The binder covers a mostly helical surface on a Fic family protein from Xanthomonadaceae. This surface joins the first helix of the target sequence, a short central stretch and the end of the chain, and it mixes hydrophobic side chains with polar and charged ones. The binder is a 76-residue minibinder with three helices.

Target sequence: MEASAEQAQRSIVAIAALIAADRKRVLSTGSSTLQALRLFELLPTMPKLTVDRAQQALEVSYPTARAAVTTLQDIGVLVETTGRARGQSFSYQAYVNVLRA

Starting binder sequence: SSEEWKQAVINYVYNRAALREAVRNGESKEKIEEKIKTISDIVAFILEEVKDEEENFKEALETHASWRKRAKKLLA

The predicted pose of the binder on its target:
Amino acid sequence: MEASAEQAQRSIVAIAALIAADRKRVLSTGSSTLQALRLFELLPTMPKLTVDRAQQALEVSYPTARAAVTTLQDIGVLVETTGRARGQSFSYQAYVNVLRA
Amino acid sequence: SSEEWKQAVINYVYNRAALREAVRNGESKEKIEEKIKTISDIVAFILEEVKDEEENFKEALETHASWRKRAKKLLA
């Protein structure tokens, strides 16, 4: 119980460091756009999403939301989890992994 | 500053333990995702509350959890 609680407390510190490091990567990547950054800032409360969900949250066109998702995927922040060509789902997997560890 | 984020850290600890138990027990994907969403909302609240006071957040965690050395390694 105490060791598990200590691990949980360490994980919130690790999450803060993870998000800060990833924000710097998004900001420093030459292909990053305003919409990619806006999408990144939503991920702590929406760590799993589809392009349609990103479109709704960003309030932009589908191609614009797709480009934002692709940028975060290329950086390595989002990982596609289904392996399908259609019905793709994306995850901020490093963040989810810390929550589950 | 506010005591609210300290309570939120306690809530995070409790809910994370519940998530680990749910995963070990093989609970459904939907229930696991619901618990992840709950935890992610708590984390987002904590991070928003401390975004301009990172040193206060680190100090409070060391006081609460007696994890000074380990926390320093993670944040260094």
């Amino acid at each position: 119980m105490e060791a598990s609680a200590e691990q949980a407390q360490r994980s919130i510190v690790a999450i803060a460091a993870l998000i800060a490091a990833d924000r710097k990567r998004v900001l420093s990547t030459g292909s990053s756009t305003l919409q990619a950054l806006r999408l990144f800032e939503l991920l702590p409360t929406m760590p799993k999403l589809t392009v349609d969900r990103a479109q709704q949250a960003l309030e932009v066109s589908y191609p614009t939301a797709r480009a934002a998702v692709t940028t975060l995927q290329d950086i390595g922040v989002l990982v596609e989890t289904t392996g399908r060509a259609r019905g793709q789902s994306f995850s901020y997997q490093a963040y989810v992994n810390v929550l589950r560890a | 500053s506010s005591e609210e984020w300290k309570q939120a850290v306690i809530n995070y600890v409790y809910n994370r333990a519940a998530l680990r138990e749910a995963v070990r027990n093989g609970e459904s994907k939907e229930k696991i995702e619901e618990k992840i969403k709950t935890i992610s909302d708590i984390v987002a609240f904590i991070l928003e509350e401390v975004k301009d006071e990172e040193e206060n957040f680190k100090e409070a965690l060391e006081t609460h959890a007696s994890w000074r050395k380990r926390a320093k390694k993670l944040l260094a």

All structures and binding effects described here come from computation, not measurement. Each candidate alters the binder and is compared with the working design, the best one so far.

## Candidate 1: Tyr12Arg and Arg70Glu

Tyr12, in binder helix 1, rests against target Ala8 and Ile12 and hydrogen-bonds to Ser11, while Arg70, in helix 3, has no lasting target contact. Together, the Tyr12Arg and Arg70Glu changes decrease the binder's predicted affinity. No reliable bound structure emerges. Replacing an aromatic ring with a charge beside hydrophobic residues is a plausible cause, although the pair does not isolate it.

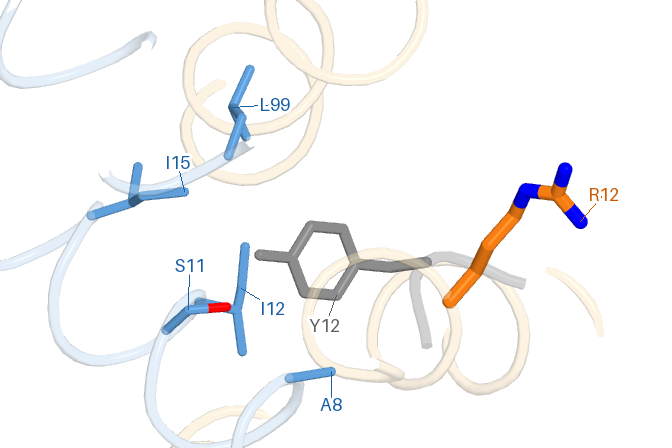
Tyr12Arg laid onto the earlier pose near target Ala8, Ser11 and Ile12, with the old side chain gray, the new one orange and target residues blue. Here and below, any dashes link polar atoms that lie close in one sampled model; the text goes by what most predictions agree on, which may be fewer bonds.

## Candidate 2: Arg16Ile

Arg16, in binder helix 1, lies against target Ala8 and Ser11 and hydrogen-bonds to Ser11 and the backbone of Val98 and Ala101. Swapping in isoleucine is predicted to leave a weaker binder. The variant cannot be placed with confidence, but an isoleucine side chain makes no hydrogen bonds, which may account for the loss in this design.

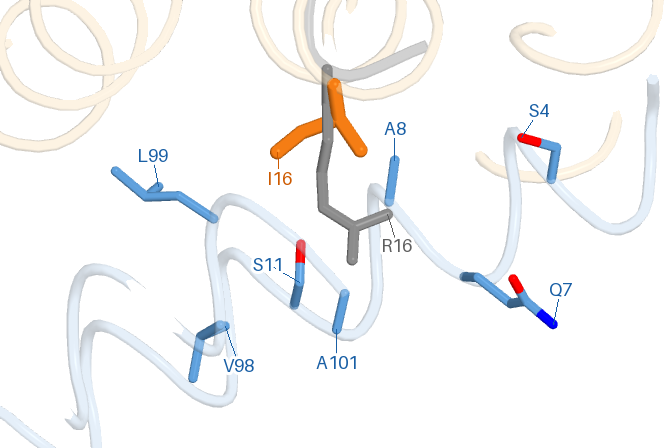
Arg16Ile laid onto the earlier pose, with target Ala8, Ser11, Val98 and Ala101.

## Candidate 3: Lys29Glu

Lys29Glu reverses a charge in binder helix 2, where the lysine has no regular partner on the target. The variant's computed binding is on par with that of the working design. The glutamate finds no partner either, and the starting sequence stays in place.

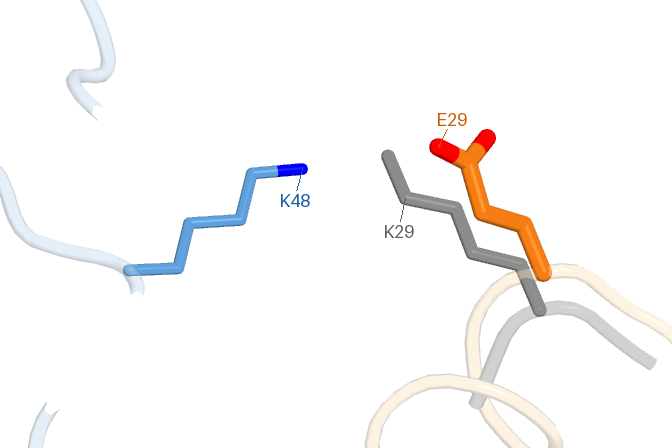
Lys29Glu, with target Lys48.

## Candidate 4: Arg16Ala

Arg16Ala trims to a methyl group the binder side chain that links target Ser11 to the end of the target chain. Given this change, predicted binding drops. The bound arrangement is uncertain, though the likely cost is losing arginine's hydrogen bonds and packing with nothing in return.

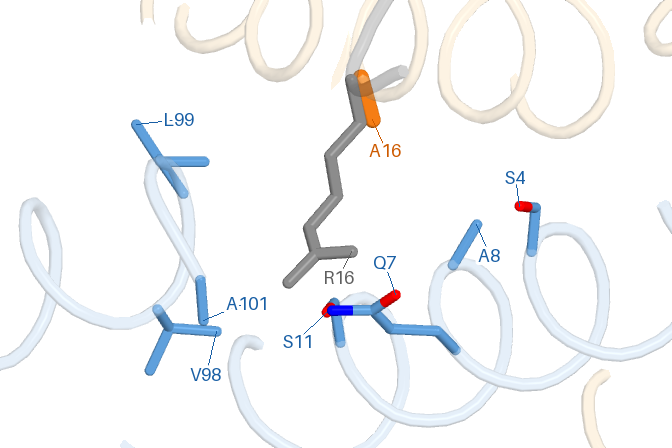
Arg16Ala, with target Ala8, Ser11, Val98 and Ala101.

## Candidate 5: Asp41Lys

Asp41, in binder helix 2, only grazes target Thr45. The computed verdict on Asp41Lys is improved binding, and the change enters the working design.

The lysine itself holds no steady contact. Elsewhere, binder Leu19 now meets target Leu99 and binder Val23 meets target Arg100, while binder Ile36 leaves Arg100 and binder Lys37 loses its hydrogen bond to the target's Thr45 backbone. The gain may reflect helix 1 settling against the end of the target chain, though the contacts do not show why the charge reversal would cause this.

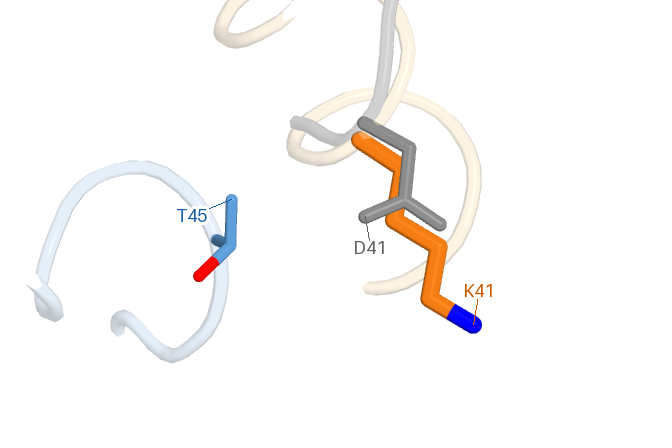
Asp41Lys, with target Thr45.

## Candidate 6: Arg16His and Arg68Tyr

Binder Arg16 now touches target Ala8 and hydrogen-bonds to Ser11 and the backbone of Val98, Leu99 and Ala101. Arg68, in binder helix 3, forms a salt bridge with target Glu6. Should Arg16His and Arg68Tyr be made, recognition of the target is expected to deteriorate sharply. No dependable pose is found. Histidine lacks arginine's reach and tyrosine lacks its charge, so either change could contribute.

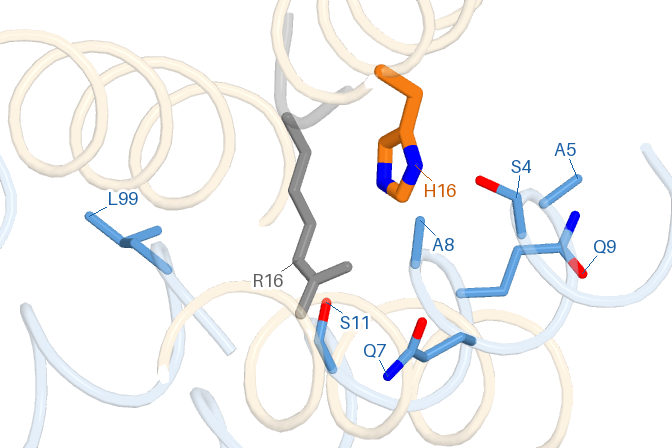
Arg16His laid onto the earlier pose, with target Ala8, Ser11 and Leu99.

## Candidate 7: Ser40Asp

Ser40, in binder helix 2, nestles against target Pro47 and Tyr95. The Ser40Asp change greatly decreases predicted affinity, and the complex cannot be modelled reliably. This close-packed site probably has trouble accepting a carboxylate, which is costly to remove from water without a compensating partner.

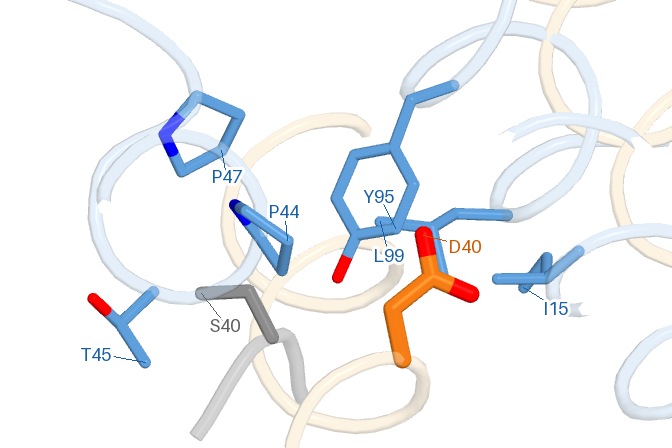
Ser40Asp laid onto the earlier pose, with target Pro44, Thr45, Pro47 and Tyr95.

## Candidate 8: Arg16Ala and Arg24Lys

Both changes fall in binder helix 1, where Arg16 bonds to target Ser11 and the backbone at the chain's end, and Arg24 has no persistent contact. Swapping in Arg16Ala and Arg24Lys is predicted to leave a much weaker binder. There is no trustworthy pose to inspect. Arg16Ala is the likelier cause, since it is unfavorable alone in candidate 4 and Arg24Lys preserves the charge.

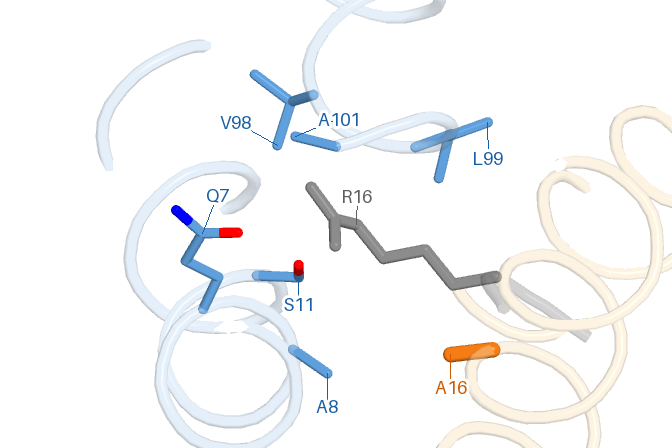
Arg16Ala, with target Ser11, Val98, Leu99 and Ala101.

## Candidate 9: Lys29Glu

Lys29Glu is now made in the design carrying Lys41, where binder Lys29 still has no regular target partner. This variant's predicted binding is stronger than that of the working design, and the change is kept.

Glu29 shows no steady contact, but binder Ala44 gains one with target Pro44. Long-range attraction to positive target residues such as Arg100 is possible, although the contacts leave the cause open. Comparison with candidate 3 shows that one change can fare differently in two nearly identical designs.

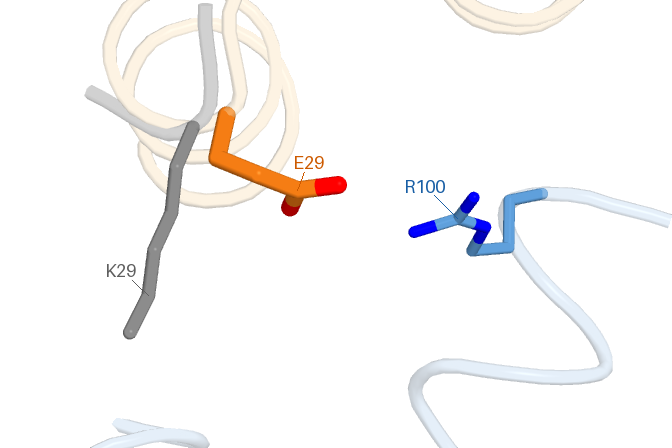
Lys29Glu, with target Arg100.

## Candidate 10: Phe57Arg

Phe57, in binder helix 3, lies against target Ile12 and Val13. Given Phe57Arg, modelled binding drops steeply. The arginine keeps no stable hold on the target, presumably because its charged tip prefers water to the hydrophobic patch that the ring covered.

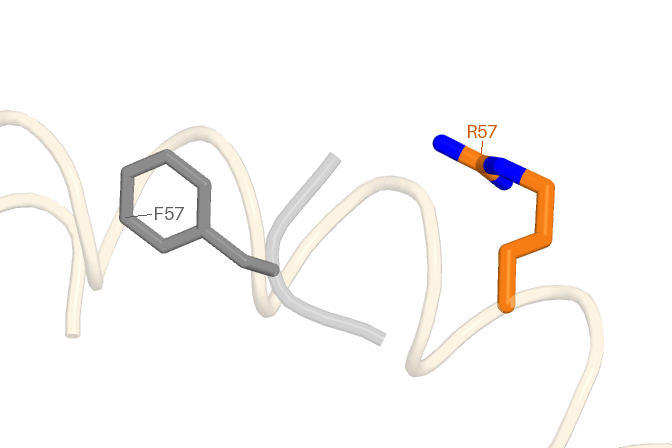
Phe57Arg, with the old binder laid onto the new pose and no target residue near enough to draw.

## Candidate 11: Glu21Ala and Ser66Gly

Neither Glu21, in binder helix 1, nor Ser66, in helix 3, consistently touches the target. For Glu21Ala with Ser66Gly, the computed verdict is steady binding. The new residues also stay clear of the target, which fits the result, and neither is adopted.

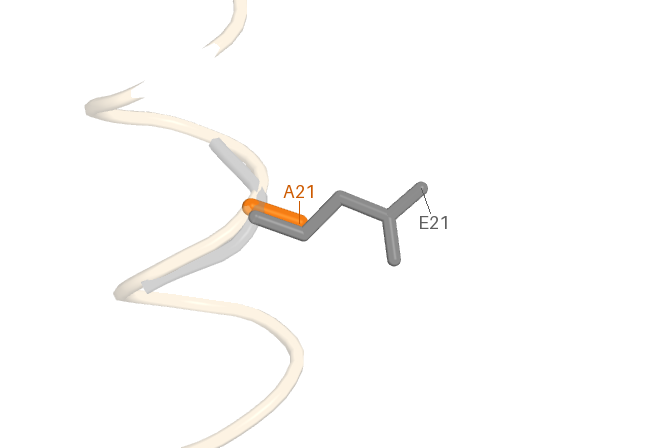
Glu21Ala, with no target residue near enough to draw.

## Candidate 12: Arg70Glu

Binder Arg70, in helix 3, has no lasting target contact. Should Arg70Glu be made alone, recognition is expected to continue essentially unaltered, and the working design is retained.

Glu70 likewise stays out of contact. Binder Ser40 trades target Tyr95 for Thr45, and binder Asp52 gains a salt bridge to target Arg23, without evident net benefit. This points to Tyr12Arg as the harmful change in candidate 1, although the background differs.

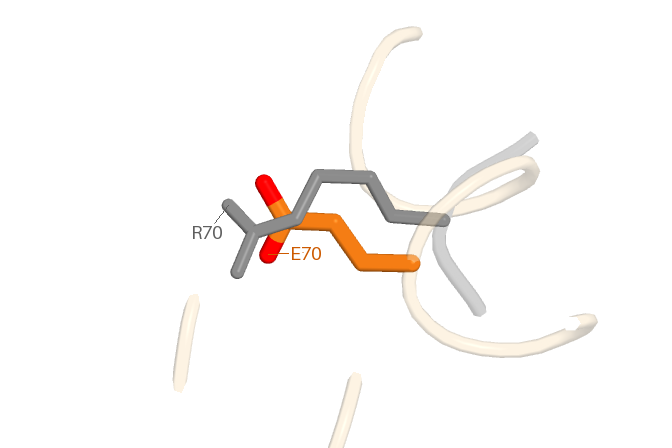
Arg70Glu, with no target residue close enough to show.

## Candidate 13: Arg16Ala

In the design carrying Glu29 and Lys41, binder Arg16 touches target Ala8 and Ser11 and hydrogen-bonds to Ser11 and the backbone of Val98 and Leu99. The Arg16Ala change decreases predicted affinity here too.

Alanine only brushes target Ala8. Binder Tyr12 also loses its hydrogen bond to target Ser11, and binder Val23 parts from target Arg100, suggesting that a substantial side chain at position 16 helps seat its neighbors along the helix.

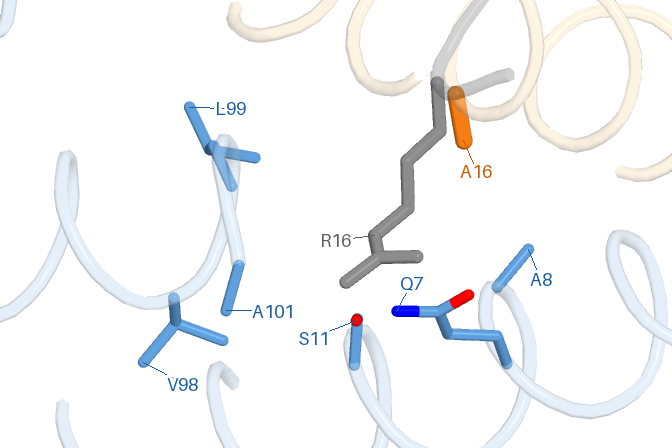
Arg16Ala, with target Ala8, Ser11, Val98 and Leu99.

## Candidate 14: Arg16Asn and Ser40Phe

These changes replace binder Arg16, bonded to target Ser11, Val98 and Leu99, and binder Ser40, set against target Pro47 and Tyr95. Swapping in Arg16Asn and Ser40Phe is predicted to give a far weaker binder, with no well-defined pose. Asparagine may be too short to span arginine's partners and phenylalanine too bulky for serine's site, but their effects cannot be separated.

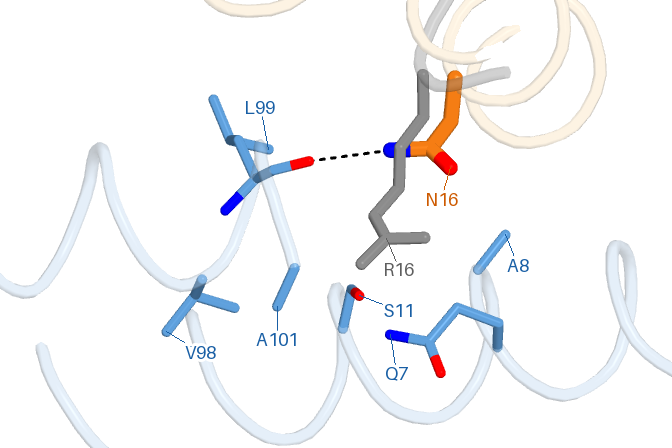
Arg16Asn, with target Ala8, Ser11, Val98 and Leu99.

## Candidate 15: Tyr12Asn

Tyr12Asn removes the binder side chain that covers target Ala8 and Ile12 and hydrogen-bonds to Ser11. The variant's computed binding is much weaker than that of the working design.

Asparagine scarcely reaches target Ala8 and Ile12. Binder Arg16 loses its packing against target Ala8 and Ser11, and binder Leu19 leaves target Leu99. New contacts, from binder Arg16 to the target's Ala101 backbone and from binder Ile36 to target Arg100, apparently do not compensate. The large ring seems to support the packing of helix 1 as a whole.

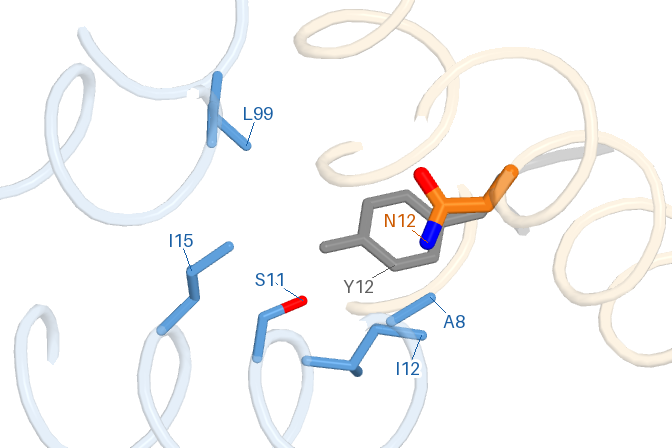
Tyr12Asn, with target Ala8, Ser11 and Ile12.

## Candidate 16: Arg16Ile and Arg68Phe

Binder Arg16 touches target Ala8 and bonds to Ser11 and the Val98 and Leu99 backbone, while binder Arg68 now hydrogen-bonds to target Gln9. Given Arg16Ile and Arg68Phe, predicted binding rises markedly, and both join the working design.

Ile16 fits against target Ala8 and Leu99, and Phe68 against target Gln9 and Ile12. The hydrogen bonds also rearrange. Binder Tyr12 switches from target Ser11 to the backbone of Ala8 and Ile12, and binder Arg20 takes up Ser11 while giving up its bonds to target Gln7 and the Ala101 backbone.

The likely benefit is added hydrophobic packing, with Arg20 assuming the polar role of Arg16. Arg16Ile alone is unfavorable in the starting design, so it may depend on Phe68, on the earlier changes, or on both. Arg68Phe is not tested alone, and the credit belongs to the pair.

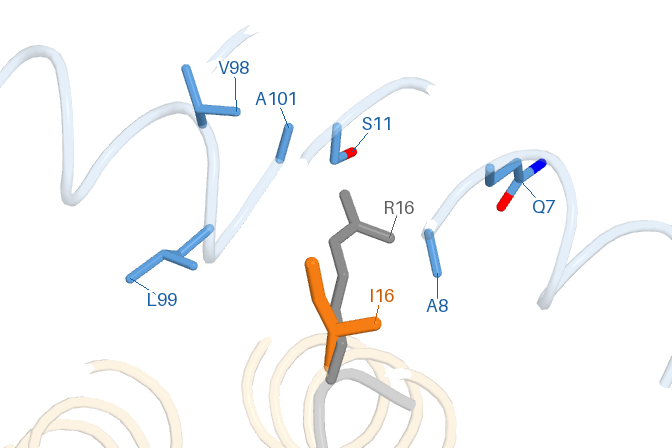
Arg16Ile, with target Ala8, Ser11 and Leu99.

## Candidate 17: Glu33Trp

Glu33, in binder helix 2, lies against target Lys48 and forms a salt bridge with it. The computed verdict on Glu33Trp is greatly worsened binding. Tryptophan still touches the lysine but cannot pair with its charge. Binder Ser40 also loses a hydrogen bond to the target's Thr45 backbone, and binder Val43 loses contact with target Ile12, suggesting that the missing charge or added bulk unsettles helix 2.

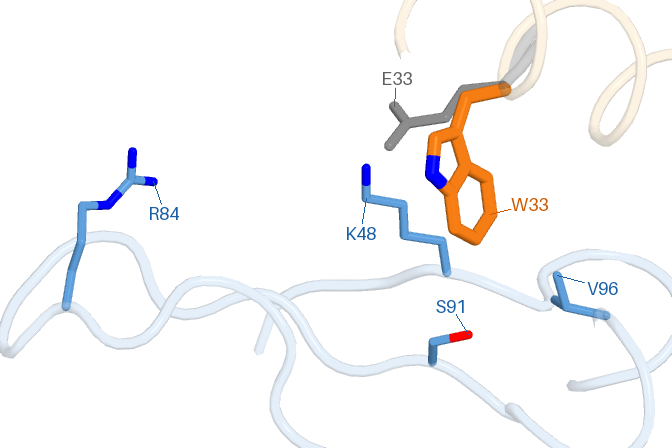
Glu33Trp, with target Lys48, Arg84, Ser91 and Val96.

## The final design and the target's preferences

The best design overall is candidate 16, which carries Arg16Ile, Lys29Glu, Asp41Lys and Arg68Phe. It has a confidently modelled interface and is predicted to bind far better than the start.

Final binder sequence: SSEEWKQAVINYVYNIAALREAVRNGESEEKIEEKIKTISKIVAFILEEVKDEEENFKEALETHASWFKRAKKLLA

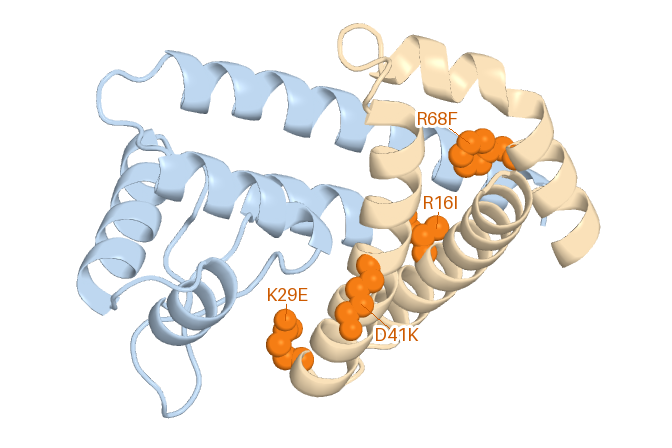
The final complex, with the target pale blue, the binder pale orange and side chains that differ from the start as orange spheres.

The predictions favor hydrophobic cover for the target's first helix, especially Ile12, which is surrounded by binder Tyr12, Val43, Ile46, Leu47, Leu61 and Phe68. Binder Phe57 rests nearby on target Ala16. At the end of the target chain, Leu99 meets binder Ile16, Leu19 and Ile39. Position 16 is served by arginine's hydrogen bonds in the earlier designs, and by isoleucine in the final one, where Phe68 is present and Arg20 bonds to target Ser11 and the Val98 and Leu99 backbone.

Along helix 2, the predictions favor a small, uncharged residue at position 40 and acidic side chains facing the target's positive charges. Binder Glu33 pairs with target Lys48, and in the final model binder Glu29 pairs with target Arg100. Lysine is preferred to aspartate at position 41, apparently indirectly. The predictions argue against alanine at binder position 16, aspartate and possibly bulky residues at 40, tryptophan in place of the salt bridge at 33, and polar or charged replacements for the aromatic rings at 12 and 57.